# Fitting an antibody to a Bacillus glutaredoxin

How does an antibody grip a surface where greasy side chains lie among charges and exposed backbone? It has to cover the nonpolar parts while finding partners for the polar groups that it cuts off from water. That was the problem posed by this site on a glutaredoxin family protein from Bacillus, and the binder was an antibody Fv, a pair of heavy and light variable domains. All structures here were computed, and each verdict on binding is a prediction from those models rather than a measurement.

Target sequence: MNKQITLYGHNGCSFCVKAKKWFEENRIDYINKDVTDEHARKEFEAYNADGIPLFVIKDNDKQTEEKIIGFTTTKLVEALSK

Starting design: VH: QVQLQESGPGLVKPSETLSLTCTVSGFSLSSYTLHWVRQAPGKGLEWLGVIIFSGLTFYNTPFTSRLTISVDTSKNQFSLKLSSVTAADTAVYYCARGEDPDLYHWGQGTLVTVSS VL: EIVLTQSPDFQSVTPKEKVTITCRASQSIDDGLHWYQQKPDQSPKLLIKHATTLVSGIPSRFSGSGSGTDFTLTINSLEAEDAATYYCQQIFYSPYTFGQGTKLEIK

A model of the two together, with the target as the first chain:
Amino acid sequence: MNKQITLYGHNGCSFCVKAKKWFEENRIDYINKDVTDEHARKEFEAYNADGIPLFVIKDNDKQTEEKIIGFTTTKLVEALSK
Amino acid sequence: QVQLQESGPGLVKPSETLSLTCTVSGFSLSSYTLHWVRQAPGKGLEWLGVIIFSGLTFYNTPFTSRLTISVDTSKNQFSLKLSSVTAADTAVYYCARGEDPDLYHWGQGTLVTVSS
Amino acid sequence: EIVLTQSPDFQSVTPKEKVTITCRASQSIDDGLHWYQQKPDQSPKLLIKHATTLVSGIPSRFSGSGSGTDFTLTINSLEAEDAATYYCQQIFYSPYTFGQGTKLEIK
């Protein structure tokens, strides 16, 4: 089951950097959206999230999406295991 | 050498807008975030908000309707505006530079008194 | 919002003693906690980043421990110059709130 993970963050955010490292070390594919880019910033703002990193996880088979604010491997593993 | 300097009027009348400027020198603004923190006399530190160099802001919840933080990169200046002030907004206001929200550098602070 | 509760609010201590200050977060914040020192009439100074990492130039008598919800700042062999107010701050996600502070005085 393939899920699409999008990360909204920037390089000056330590938990955003931790998340990127964790995805790369575990060979988890993700789309990086840097909120210093104007298009990514507008996408991020549309979610009305309280902060970054923001993870948007889309299940393409079920046509659902889940939002996770803050980098916790437990929450990400649970979301990806559904 | 990194320096931050807060400036603005020391006295503001109730119901008016408190307006402060933080001038930054010694490195590029495009690499860092800028935080505003205040401290009422004899009280603890209160985080107000942050601006990322792209202009994206996050504010502490009680201030979302009154607080505006902005940046003018041509002047190396950040601004804080707090509208509809009361005596409860009397505080020393600090700007602080963050890297991975590590606040290594702080301005000296400026006292703003809200009084009729 | 993540609430940080420090203990104690105030402590009177003798030089050369070991001092511990605690900070408890209302939810897990991993290692996302910083410690600051503020002396009277001065700006805060970053001591410990990411719960345990001593900032360059800070004396080695300072150390930090903990992760998740429970964090400790330790001063081994307190010196007179360490009289200050100490704050924890969570940096896990905004708003990046502070604890209420712990004031240390020299007896």
């Amino acid at each position: 089951m393939n899920k699409q993970i999008t990360l909204y963050g920037h390089n000056g955010c330590s938990f955003c950097v931790k998340a990127k490292k964790w995805f790369e070390e575990n060979r988890i594919d993700y789309i990086n959206k840097d909120v210093t880019d104007e298009h990514a910033r507008k996408e991020f703002e549309a979610y009305n999230a309280d902060g970054i990193p923001l993870f948007v996880i889309k299940d393409n088979d079920k046509q659902t999406e889940e939002k996770i604010i803050g980098f916790t491997t437990t929450k990400l593993v649970e979301a990806l295991s559904k | 050498q990194v320096q931050l300097q807060e400036s603005g009027p020391g006295l503001v009348k109730p119901s008016e807008t408190l307006s402060l400027t933080c001038t930054v020198s010694g490195f590029s603004l495009s690499s860092y975030t800028l935080h505003w923190v205040r401290q009422a006399p004899g009280k603890g530190l209160e985080w107000l908000g942050v601006i990322i160099f792209s202009g994206l802001t996050f504010y502490n919840t009680p201030f979302t309707s009154r607080l505006t933080i902005s940046v003018d990169t041509s002047k190396n200046q950040f601004s804080l505006k707090l509208s509809s002030v009361t005596a409860a907004d009397t505080a020393v206001y600090y700007c602080a530079r963050g890297e991975d929200p590590d606040l290594y550098h702080w301005g000296q602070g400026t006292l703003v008194t809200v009084s009729s | 919002e993540i609430v940080l509760t420090q203990s104690p609010d105030f402590q009177s201590v003798t030089p050369k003693e070991k001092v511990t200050i605690t900070c408890r977060a209302s939810q897990s914040i991993d290692d996302g906690l910083h410690w600051y020192q503020q002396k009277p009439d001065q700006s805060p100074k970053l001591l410990i980043k990411h719960a345990t990492t001593l900032v360059s130039g800070i004396p080695s008598r300072f150390s930090g421990s903990g992760s998740g919800t429970d964090f400790t700042l330790t001063i081994n062999s307190l010196e007179a110059e360490d009289a200050a107010t100490y704050y924890c701050q969570q940096i896990f996600y905004s708003p990046y709130t502070f604890g209420q502070g712990t004031k240390l005085e020299i007896k």

Residues are numbered sequentially along each chain, without an antibody numbering scheme. In the starting model, the heavy CDR-H2 loop lay against target H10, V35, T36, the helix carrying R41, F44 and E45, and the loop at D50 and G51. CDR-H3 reached target G12. The light chain gathered around target F15, formed salt bridges to K18, and touched D50 and the stretch from I69 to F71.

Each candidate was made from the current lead, initially the starting design, and compared with it.

## The target's loops around G12 and D50

The first substitution, heavy D100N, was predicted to impair binding severely. This CDR-H3 aspartate had made a backbone-to-backbone hydrogen bond with target G12, but the candidate could not be placed reliably on the target. Asparagine has the same backbone, so that bond alone does not explain the loss. The negative charge may have mattered.

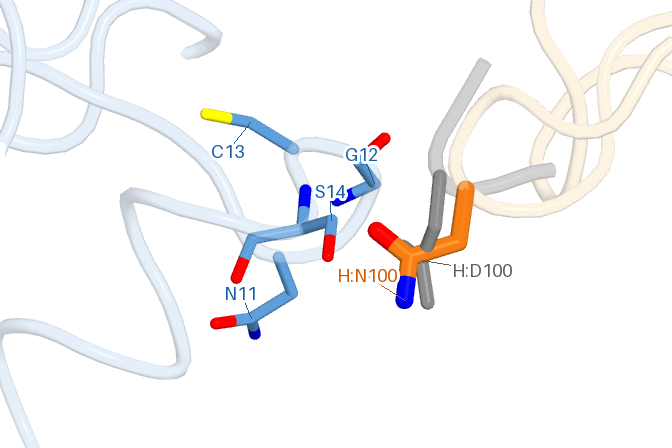
Heavy D100N beside target N11, G12, C13 and S14, with the old side chain in gray, the new one in orange and target residues in blue. The close-ups each come from a single predicted structure, whose polar contacts are dashed; only those that persist from model to model count as bonds in the text.

Heavy I52L, in CDR-H2, was predicted to be neutral. Both side chains rested against target H10, suggesting that this contact tolerated either branching pattern. Isoleucine stayed.

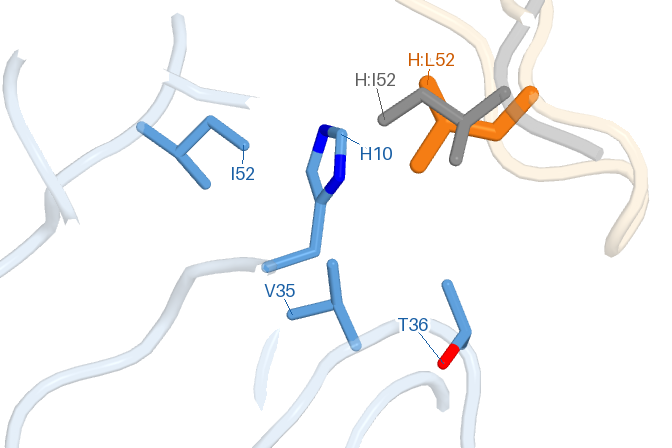
Heavy I52L near target H10, V35, T36 and I52.

With light S94L, the antibody was predicted to bind far worse. The CDR-L3 serine had hydrogen-bonded to the backbone of target D50, and the leucine version yielded no trustworthy pose. Leucine lacks a hydroxyl and needs more room, either of which could be costly beside a polar backbone.

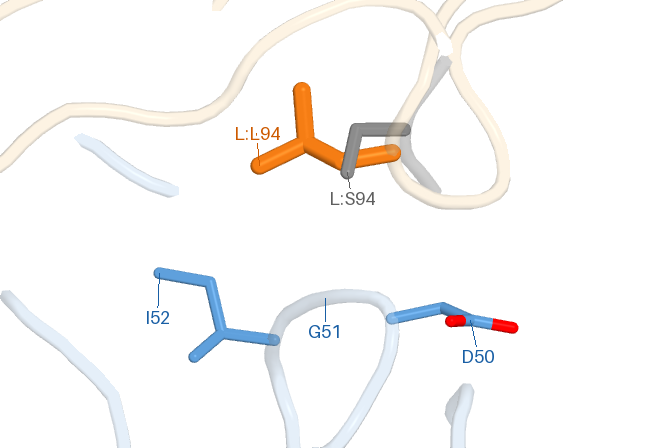
Light S94L laid onto the earlier design's pose, with target D50, G51 and I52.

Heavy P101N left predicted binding about the same. The CDR-H3 proline had only grazed target S14. Asparagine made no lasting contact, although neighboring heavy D100 gained a hydrogen bond to S14. That bond brought no evident net benefit, and the starting design remained the current lead.

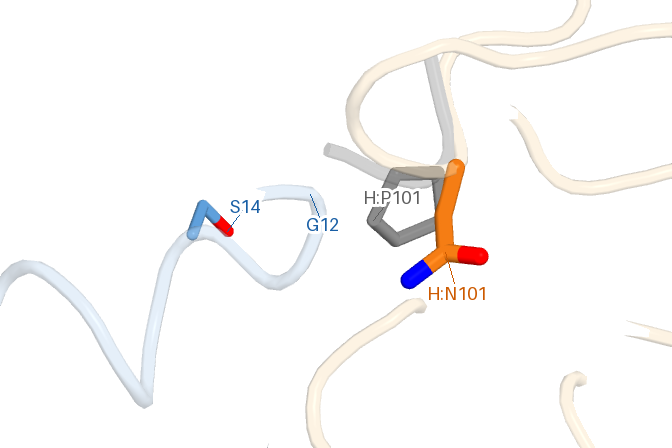
Heavy P101N near target G12 and S14.

## The heavy chain beside T36 and H10

Heavy S54G was predicted to improve binding, and this candidate became the current lead. The CDR-H2 serine had hydrogen-bonded to the backbone of target V35 and leaned on T36. Glycine gave up both contacts, keeping only the hydrogen bond from its own backbone to target R41. The contacts do not explain the gain, but glycine can adopt backbone angles that strain other residues and may have let the loop relax.

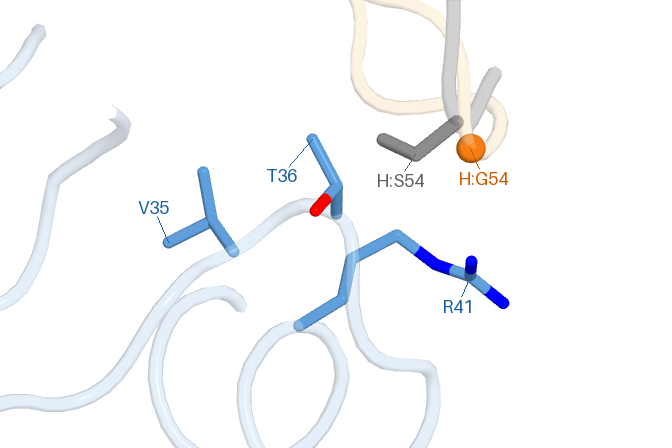
Heavy S54G with target V35, T36 and R41.

Next door, heavy F53P was predicted to be beneficial and was carried forward. In the current lead, the phenylalanine merely brushed target T36, whereas proline settled against it. The compact ring probably fitted this spot more closely, and its restricted backbone may have steadied the loop.

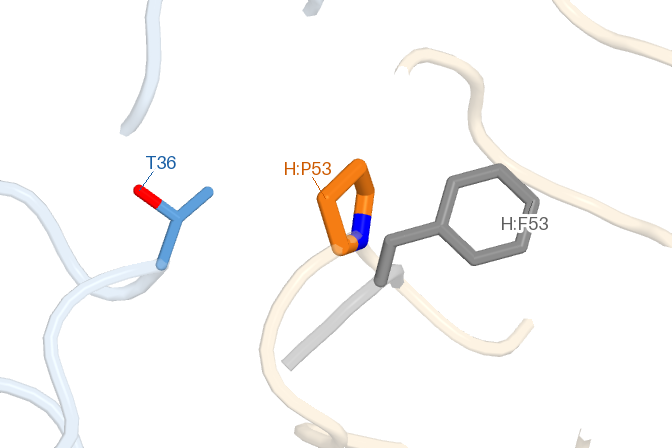
Heavy F53P beside target T36.

The candidate carrying heavy T33D was predicted to bind better and took over as the current lead. A glancing contact between the CDR-H1 threonine and target H10 became a hydrogen bond. A carboxylate is a good acceptor for a histidine ring's NH, which plausibly accounts for the gain.

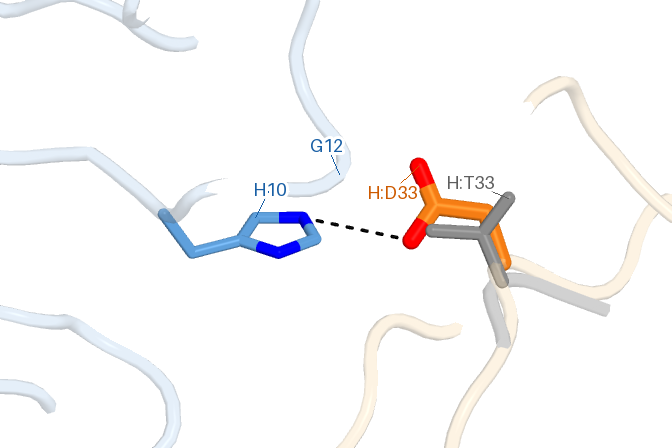
Heavy T33D near target H10 and G12.

## The patch around F44

Heavy L56Y was predicted to be strongly deleterious. The CDR-H2 leucine had nestled among target V35, R41, F44 and E45, and tyrosine kept the helix contacts but lost V35. Elsewhere, heavy P53 came off target T36, heavy F58 came off target D50, and light S94 lost its bond to the D50 backbone. The longer, rigid side chain seems to have shifted the surrounding interface.

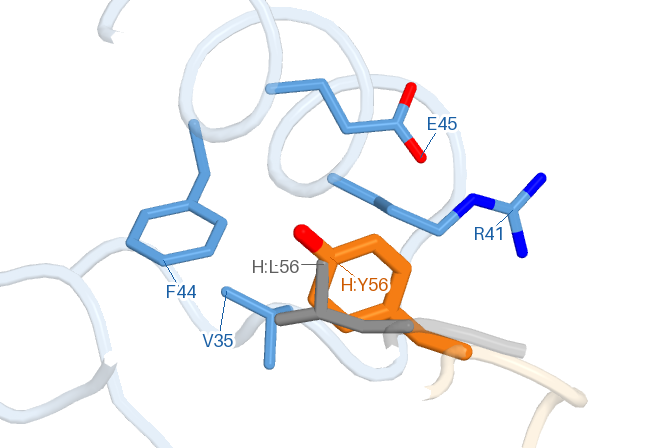
Heavy L56Y with target V35, R41, F44 and E45.

For heavy F58W, the prediction was much worse binding. Tryptophan covered target F44, D50, G51 and I52 as phenylalanine had, and added a hydrogen bond to the D50 backbone. However, light S94 lost its own bond to that backbone. The larger ring may have displaced a better-placed partner, a reminder to check the neighbors whenever a new bond appears.

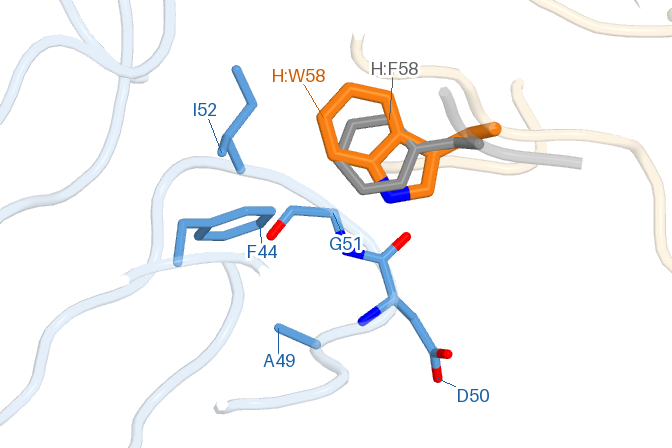
Heavy F58W with target F44, A49, D50, G51 and I52.

## The light chain around F15 and F71

Light G32F, in CDR-L1, was predicted to impair binding greatly. Glycine had sat just within reach of target F15, and with phenylalanine no dependable bound arrangement emerged. There was probably no space for another ring where light D30, I91 and F92 already surrounded F15.

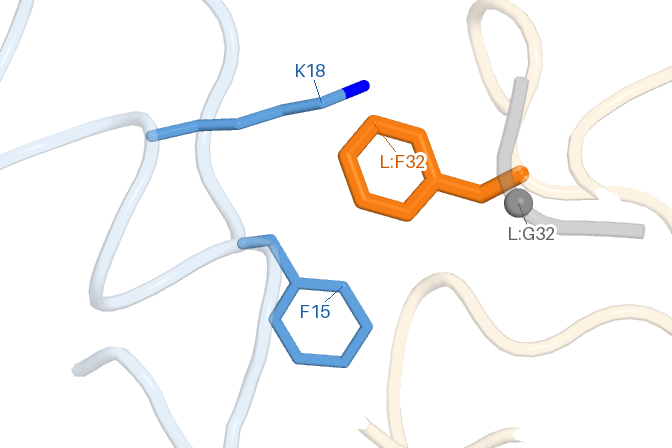
Light G32F near target F15 and K18.

Light F92W was predicted to improve binding and joined the current lead. This CDR-L3 tryptophan retained the packing against target F15, G70 and F71 and added a hydrogen bond to the F71 backbone. Neighboring light Y93 also gained contact with target D50 and G51, including a hydrogen bond to the G51 backbone. An indole offers a broad nonpolar face together with an NH donor, which appears to suit aromatic residues flanked by open backbone.

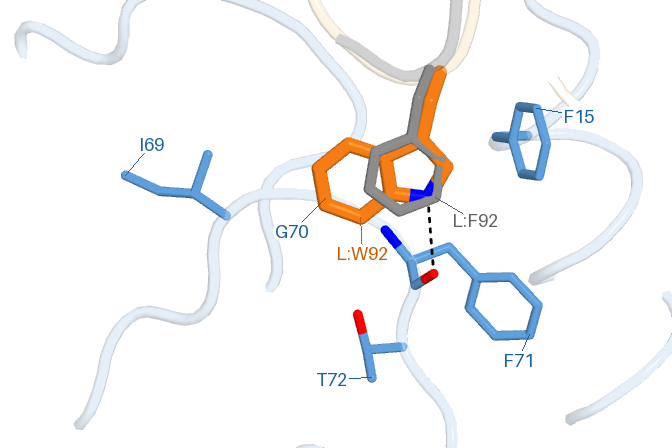
Light F92W with target F15, I69, G70, F71 and T72.

At the same position, the light W92Y candidate was predicted to bind worse. Tyrosine preserved the packing and the bond to target F71, but light Y93 lost its new contacts with target D50 and G51. Tryptophan's advantage therefore seems to have gone beyond the hydrogen bond, perhaps to how its shape positioned its neighbor. Tryptophan was kept.

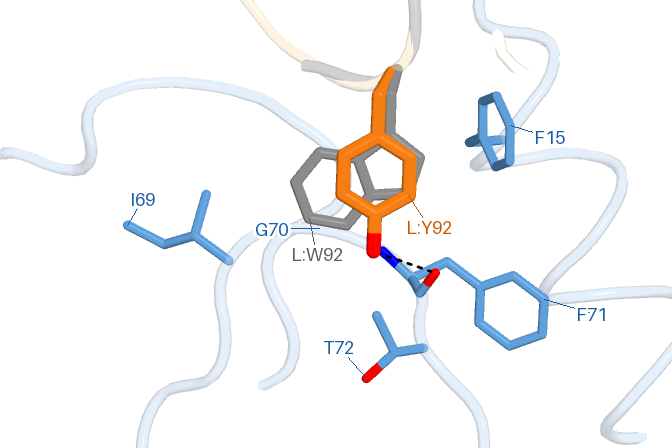
Light W92Y with target F15, I69, G70, F71 and T72.

## The heavy chain's rim and the F15 patch

Heavy P101H was predicted to be highly deleterious. Neither proline nor histidine held a stable contact with the target here. Even so, heavy D33 lost its bond to target H10, light W92 lost its bond to target F71, and light Y93 came away from target D50. Since asparagine had been tolerated in the starting design, histidine's bulkier ring may have disturbed the seating of the loops, though the two were tested in different backgrounds.

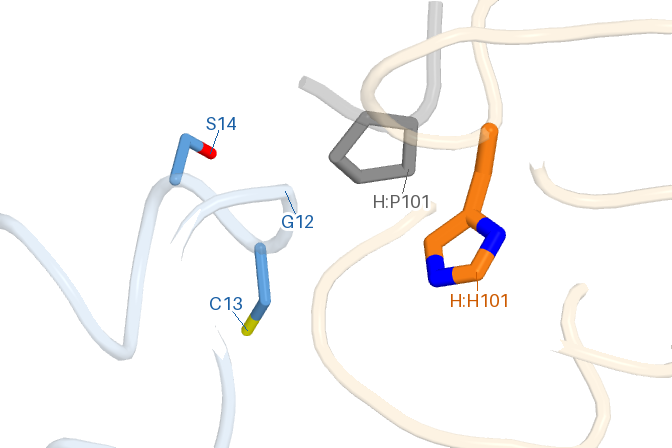
Heavy P101H near target G12, C13 and S14.

Heavy S31D was predicted to be neutral and was not retained. Neither residue at this CDR-H1 position engaged the target consistently, so the added charge probably faced solvent.

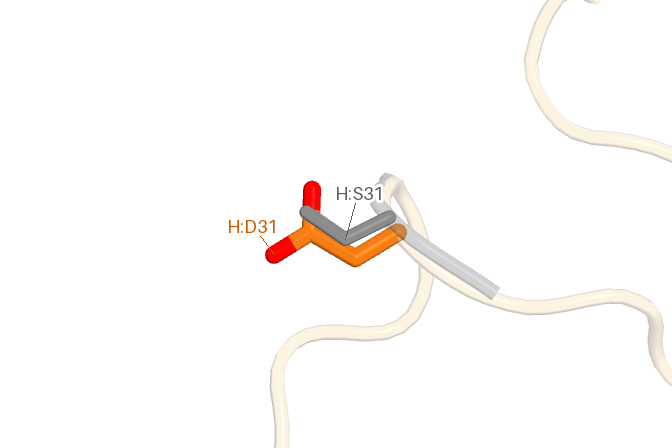
Heavy S31D, with no target residue close enough to be drawn.

Light W92I was predicted to impair binding sharply. Isoleucine still touched target F15 but lost G70 and F71, including the backbone hydrogen bond. Light D30 gained contact with target T72 while giving up F15 and its salt bridge to K18, and light Y93 lost target D50. A short, branched side chain apparently could not span the patch as the aromatic rings had.

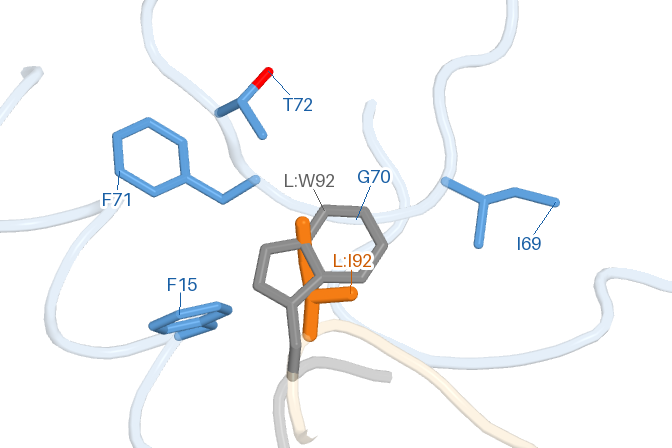
Light W92I with target F15, I69, G70, F71 and T72.

With heavy G55R, the antibody was predicted to bind far worse. Glycine and arginine both only skimmed target R41, so the contacts offer no explanation. Repulsion between the arginines is one possibility, and a need for glycine's flexibility in this CDR-H2 turn is another.

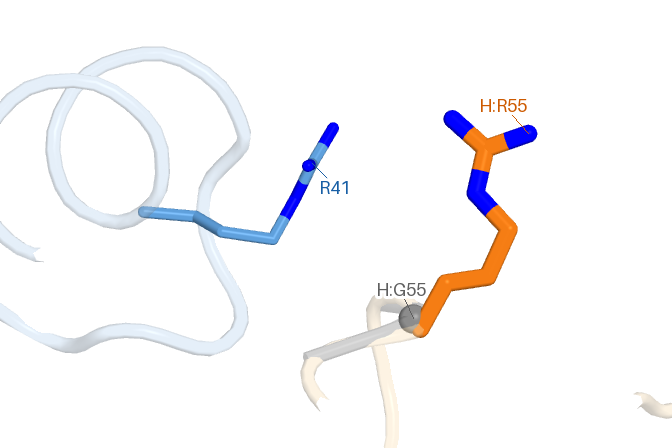
Heavy G55R beside target R41.

## The whole interface

The best design overall combined heavy T33D, F53P and S54G with light F92W. It was predicted to bind far better than the start, and its interface was modelled with confidence.

Final design: VH: QVQLQESGPGLVKPSETLSLTCTVSGFSLSSYDLHWVRQAPGKGLEWLGVIIPGGLTFYNTPFTSRLTISVDTSKNQFSLKLSSVTAADTAVYYCARGEDPDLYHWGQGTLVTVSS VL: EIVLTQSPDFQSVTPKEKVTITCRASQSIDDGLHWYQQKPDQSPKLLIKHATTLVSGIPSRFSGSGSGTDFTLTINSLEAEDAATYYCQQIWYSPYTFGQGTKLEIK

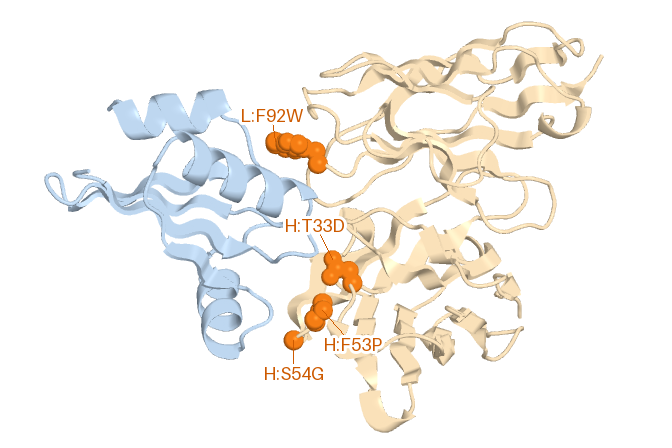
The whole final complex, with the target in pale blue, the binder in pale orange and side chains that differ from the start as orange spheres.

On the heavy chain, the predictions favor aspartate at 33 to hydrogen-bond with target H10, alongside isoleucine or leucine at 52. They favor a compact CDR-H2 turn, with proline at 53 against target T36 and glycines at 54 and 55 near R41. Leucine at 56 and phenylalanine at 58 cover the target's F44 patch, and aspartate is preferred over asparagine at 100.

On the light chain, they favor tryptophan at 92 to span target F15 and F71, and a small hydrogen-bonding serine at 94 for the D50 backbone. Light I91 and Y93 supply further packing, and light D30 and D31 pair with target K18, although these positions were never varied.

The main thing to avoid is added bulk at heavy 55, 56 and 58 or light 32 and 94, along with histidine at heavy 101 or a short aliphatic residue at light 92. In these models, a new hydrogen bond was worth having only when the neighboring contacts survived, and even then it did not guarantee a gain.